Nanobody variants against a HigA family antidote protein

The surface this nanobody covers is made of helices and neighbouring loops, offering both hydrophobic side chains and exposed backbone. It belongs to our target, a HigA family addiction module antidote protein from Lentisphaerota.

Target sequence: MKKLKPIHPGEFLLREFLEPMGISQNKLARELKVDPRRINEICLKKRAVTADTALRLSLYFGTSPELWLNFQKGYELDCTRLDEEEELKTQIKLCPQISHAFA

Starting nanobody: QVQLVESGGGLVQPGGSLRLSCAASGFTFRDHLMTWVRQAPGKGPEWIATITDLGKAYYDDSTKGRFTISRDNAKNTLYLQMTSLKPEDTALYYCAKSPFPSGSFYPGPRRYRGPGTQVTVSS

The predicted pose of the binder on its target:
């Protein structure tokens, strides 16, 4: 079975908004009032969507800012699972059940 | 688990109208960006329209002005109202949940989209 790759919010931005709407990264940067490098790096999956960027995107595209932040956090969790989860399972033990029949 | 079930397709004459529905369950519908996609035989999937969690709608140029995407968050239902249908609109239409928050994947395997409803526009 082919393993699904986590999707960075930059890919979500490109595929769901910029490409269908024909909006260039430079145009988006101008509309969001940010340096074009910020948008480019997000689209290249090199930069996280911060609270500042999420709010700007939400105002421009008519989404909630939470949509962008949750996407970012889901991406981070998915990446961490792929990189570390199996090892962490061997190192972190489930909290033991506490018996109330104590002394 | 996520379930999306489309309905409302059928055979219609050119110039006709159809309203498609997509019943959603197994996730918090109101928090998601939702999309209609179509696929004609032998072609790749084509984006039709997207509606944001706040209700802002965006359309592909080929269907803009003829199709209207909407959502009813109280009923967990996505809609596509189609008018002025053309033979070129003949396709399998399916809805897709944005890949968010868990399992952040675009629509692909059936896991994040429904089985679709057939729309056939023919004399």

All structures and outcomes here come from computation, not from experiment. Numbering is sequential along each chain and follows no antibody scheme. Each step makes replacements in the baseline, the best nanobody so far.

What happens with Leu33 to Asn in CDR1 and Asp53 to Thr in CDR2?

Prediction: The variant is a far poorer predicted binder, with no reliable pose. In the baseline, Leu33 rests against target Phe12 and Phe17, and Asp53 hydrogen-bonds to target Ser64. Polar Asn may suit those rings badly, but either replacement could be responsible.

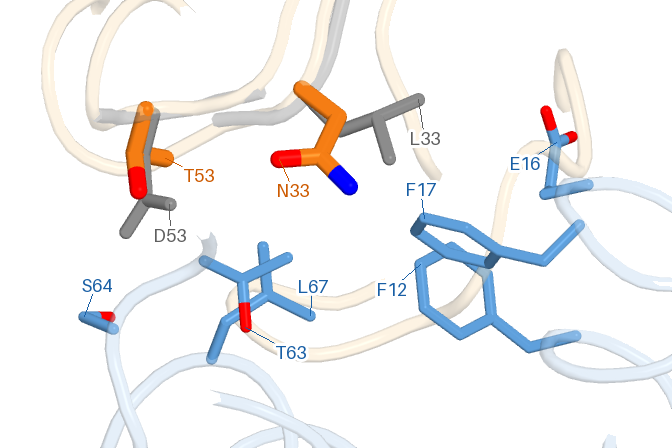
Leu33 to Asn and Asp53 to Thr, overlaid on the earlier pose, with old side chains gray, new ones orange, and target residues including Phe12, Phe17 and Ser64 blue. These views use one predicted model apiece and draw its polar contacts as dashes; some don't hold up in repeat predictions, and the text doesn't count them.

What about Thr52 to Ser in CDR2 with Phe105 to Trp in CDR3?

Prediction: Predicted affinity is much lower, and the nanobody's placement is uncertain. Thr52 fits against target Gly62 and Thr63, and Phe105 against target Leu4. Losing a methyl group or enlarging the ring might spoil these fits.

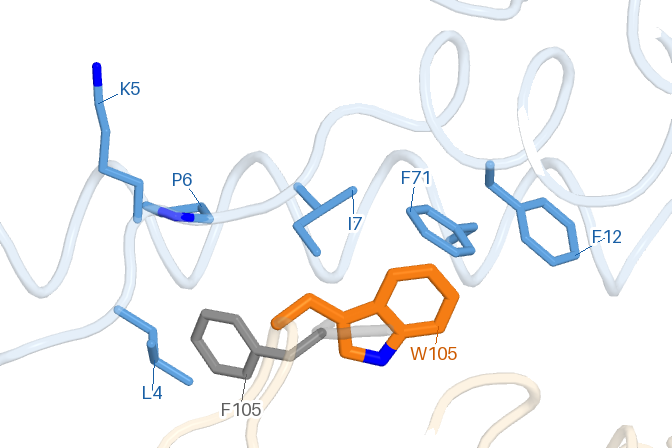
Phe105 to Trp near target Leu4 and Ile7.

How do Leu54 to His, Lys56 to Arg and Pro99 to Val fare?

Prediction: A much weaker binder is expected. Leu54 lies along target Gly62 through Ser64, Lys56 meets target Gly62, and Pro99 meets target Ile7 and Phe71. Without a dependable new pose, the cause stays open.

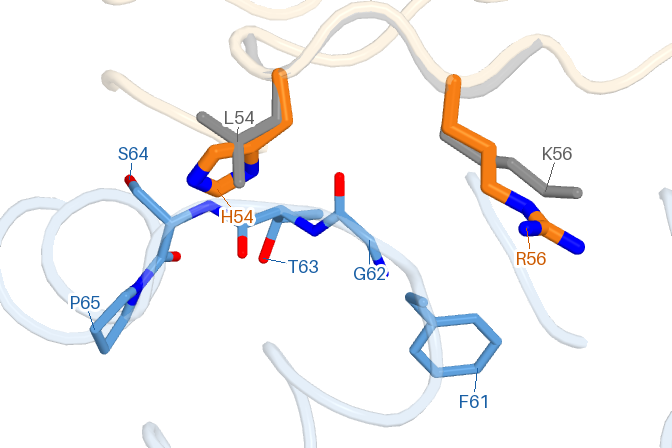
Leu54 to His and Lys56 to Arg, overlaid on the earlier pose beside target Phe61 through Pro65.

What follows from Asp53 to Ala and Gly103 to Arg?

Prediction: The pair is expected to reduce affinity sharply, and no clear pose emerges. Ala cannot make Asp53's side-chain hydrogen bonds to target Ser64, a plausible cost. Gly103 has no stable target partner, though bulky Arg could still disturb CDR3.

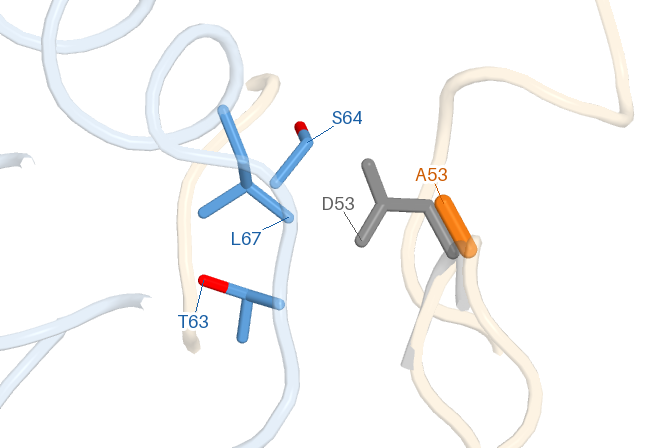
Asp53 to Ala, overlaid on the earlier pose near target Ser64 and Leu67.

What if CDR3 takes Pro99 to Trp, Phe105 to Val and Tyr106 to Glu?

Prediction: This is a better predicted binder and becomes the baseline. Trp99 keeps target Ile7 and Phe71 and also reaches Phe12. Val105 and Glu106 only graze target Leu4, giving up the old rings' packing on Leu4 and Ile7. The added aromatic contact may help, but no replacement is tested alone.

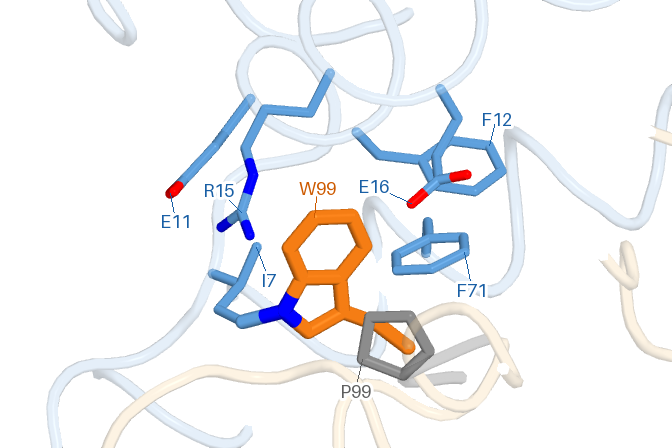
Pro99 to Trp among target Ile7, Phe12 and Phe71.

Where do Trp99 to Pro and Phe100 to Asp take us?

Prediction: Predicted affinity is higher, and both are carried forward. Pro99 holds target Ile7 and Phe12 but gives up Phe71. Phe100 by now only brushes target Phe71, and Asp100 lightly touches that residue and Ile7. Elsewhere, Thr52 gains target Phe17 while Asp53 loses target Leu67. Perhaps a polar group suits position 100 better than a poorly buried ring.

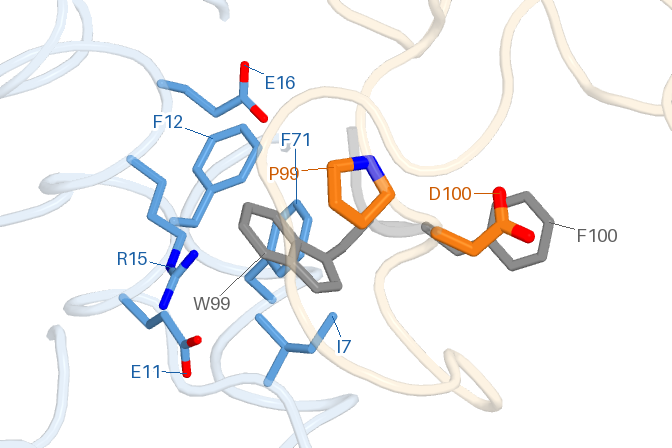
Trp99 to Pro and Phe100 to Asp near target Ile7, Phe12 and Phe71.

What would you expect from Tyr58 to Ile, Ser102 to Glu and Val105 to Gln?

Prediction: The result is a poorer predicted binder. Ile58 keeps target Met21 and gains Phe17, but loses Tyr58's packing and hydrogen bond with target Phe61. Thr52 also loses target Phe17. Positions 102 and 105 touch little before or after, so suspicion falls on 58.

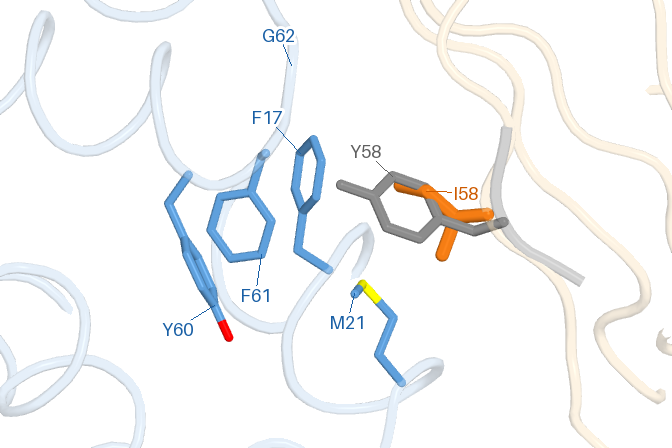
Tyr58 to Ile beside target Phe17, Met21 and Phe61.

And Val105 to Met alone?

Prediction: Predicted affinity is about the same, so Val stays. Val105 skims target Lys2, Lys5 and Ile7, whereas Met settles against target Asp78 and Leu82, and nanobody Arg110 picks up target Leu4. Extra contacts need not bring a gain.

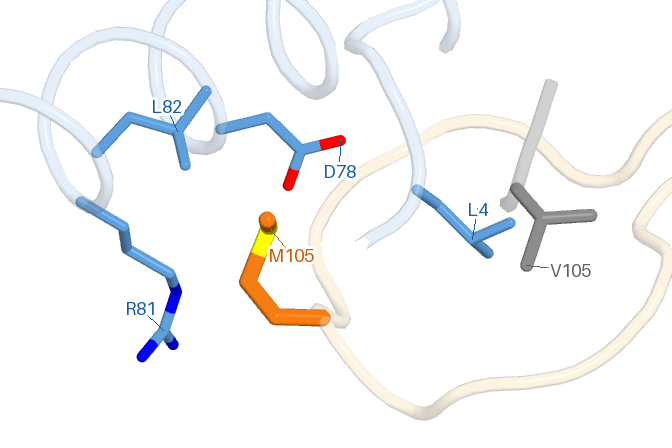
Val105 to Met near target Asp78 and Leu82, with the old nanobody overlaid on the new pose.

What comes of Asp100 to Leu, Gly103 to Tyr and Glu106 to Gly?

Prediction: Together they are expected to reduce affinity. Leu100 reaches target Glu16, but Gly103's backbone hydrogen bond to target Asp78 and Glu106's salt bridge to target Lys5 disappear. Thr52, Pro99 and Pro101 also lose packing, so the cost may be shared.

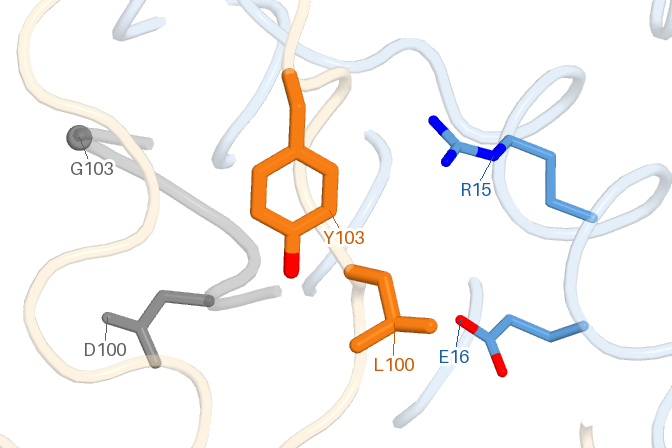
Asp100 to Leu and Gly103 to Tyr, with target Arg15 and Glu16 and the old nanobody overlaid on the new pose.

How does Val105 to Ala compare?

Prediction: Expected affinity is essentially unchanged, and the baseline stands. Ala drops Val's faint target contacts, suggesting that they contribute little here.

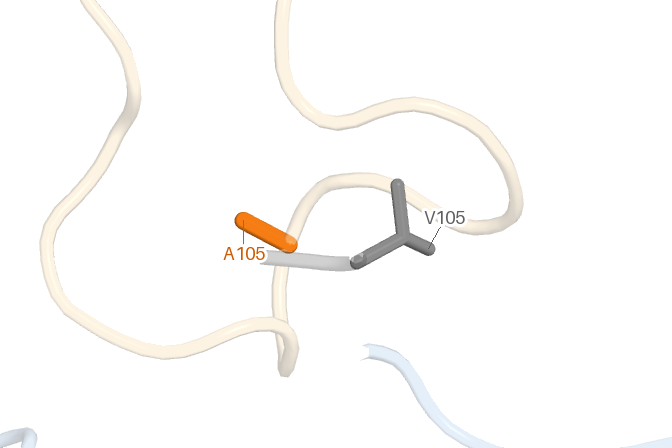
Val105 to Ala, with the old nanobody overlaid on the new pose and no target residue near enough to draw.

What about Leu54 to His, Pro101 to Leu and Pro107 to Asn?

Prediction: Predicted affinity is far lower, with no trustworthy pose. In the baseline, Leu54 covers the target's Gly62 loop, Pro101 sits against target Asn70 and Phe71, and Pro107 against target Glu11. Removing rigid prolines may loosen CDR3, although His54 is also a suspect, having appeared in an earlier steep drop.

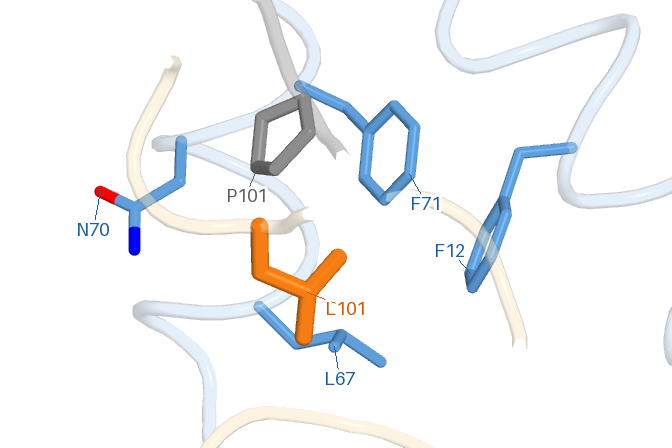
Pro101 to Leu, overlaid on the earlier pose near target Asn70 and Phe71.

What does Tyr58 to Arg do?

Prediction: The variant is expected to be a weaker binder. Arg retains target Met21 but neither packs against Phe61 nor bonds to its backbone, and Thr52 loses target Phe17. Ile58 shows the same losses, suggesting that this site wants Tyr's ring and hydroxyl.

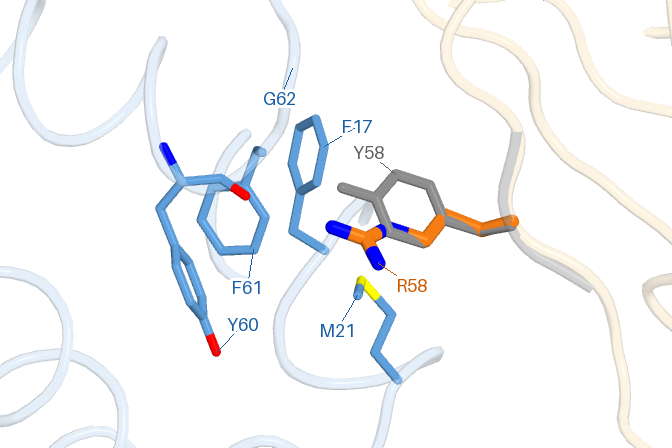
Tyr58 to Arg beside target Met21 and Phe61.

How about Thr52 to Asn?

Prediction: It is a far poorer predicted binder. Asn keeps Thr's hydrogen bond to the target's Gly62 backbone and adds one to Phe61, but stops packing against Phe17 and Gly62. Leu54 also loses target Gly62, while Tyr58 gains target Phe17 and Val105 gains target Asp78. Thr's compact, branched shape apparently matters more than another hydrogen bond.

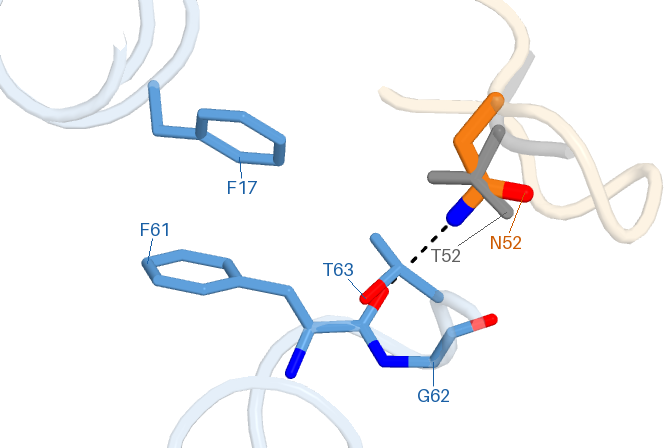
Thr52 to Asn among target Phe17, Phe61, Gly62 and Thr63.

What if we combine Thr52 to Lys, Leu54 to Glu and Ser104 to Tyr?

Prediction: Expected affinity is much lower, and the complex cannot be modelled reliably. Long, charged side chains may fit poorly where Thr52 and Leu54 hug the target's Gly62 loop. Tyr might also disturb Ser104's backbone pairing with target Lys5.

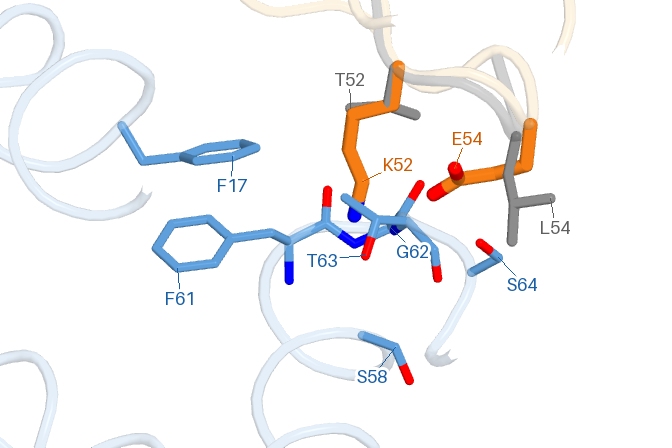
Thr52 to Lys and Leu54 to Glu, overlaid on the earlier pose near target Gly62 through Ser64.

Where do Pro99 to Gly, Ser102 to Glu and Gly103 to Asp lead?

Prediction: Predicted affinity is lower. Gly99 loses target Ile7 and Phe12, and Pro101 trades target Asn70 for Gly74. Target Asp78 loses its hydrogen bond from Gly103 and, in place of a light touch from Ser102, has Glu102 pressed against it. Both lost packing and charge repulsion could contribute.

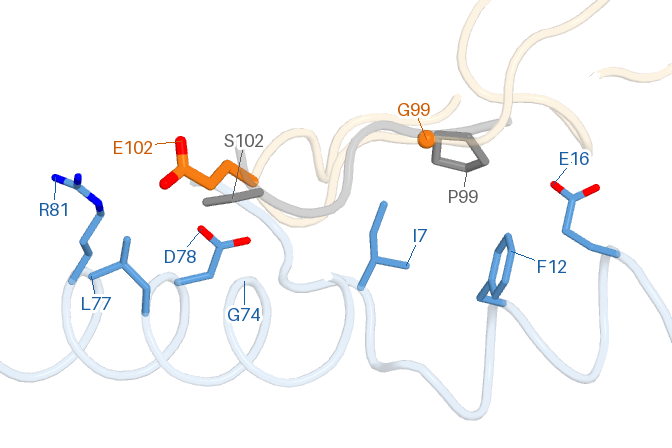
Pro99 to Gly and Ser102 to Glu near target Ile7, Phe12 and Asp78.

What happens with Glu106 to Tyr?

Prediction: This replacement is expected to enhance affinity, and it is kept. The salt bridge to target Lys5 gives way to a hydrogen bond between the backbones of Tyr106 and target Lys3. Since that bond does not use the ring, Tyr may act by changing how CDR3 lies.

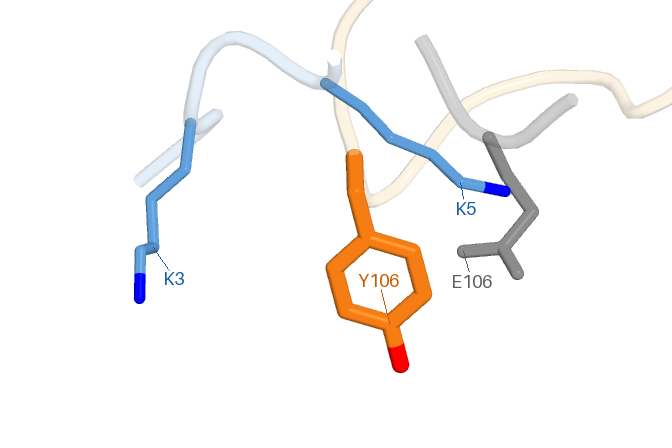
Glu106 to Tyr near target Lys3 and Lys5, with the old nanobody overlaid on the new pose.

This gives the best design overall: QVQLVESGGGLVQPGGSLRLSCAASGFTFRDHLMTWVRQAPGKGPEWIATITDLGKAYYDDSTKGRFTISRDNAKNTLYLQMTSLKPEDTALYYCAKSPDPSGSVYPGPRRYRGPGTQVTVSS

It is a far better predicted binder than the start. With Pro99 and Tyr106 restored, it differs only by Phe100 to Asp and Phe105 to Val.

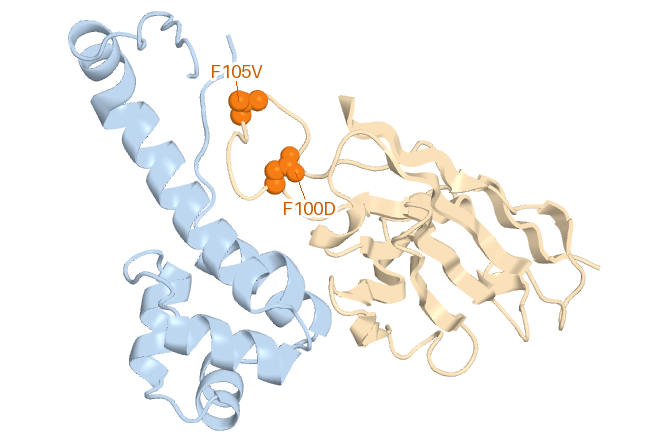
The final complex, target pale blue and nanobody pale orange, with side chains that differ from the start as orange spheres.

So what does this target want? Along its loop from Phe61 to Ser64, the predictions favor a close-fitting CDR2: branched Thr52, hydrogen-bonding Asp53, hydrophobic Leu54 and aromatic Tyr58. Single replacements support Thr52 and Tyr58 most directly. Nonpolar nanobody residues cover the nearby hydrophobic surface, with Leu33 on target Phe12, Phe17 and Leu67, Pro99 on target Ile7 and Phe12, and Pro101 on target Phe71.

Further along CDR3, the predictions favor backbone hydrogen bonds, from Gly103, Ser104 and Tyr106 to target Asp78, Lys5 and Lys3 respectively. They prefer Asp100 with Val105 over two phenylalanines, and tolerate Ala or Met at 105 where tested. They argue against reshaping Thr52 or removing Tyr58's ring and, more tentatively, against polar residues on the target's aromatic patch or acidic ones crowding its Asp78.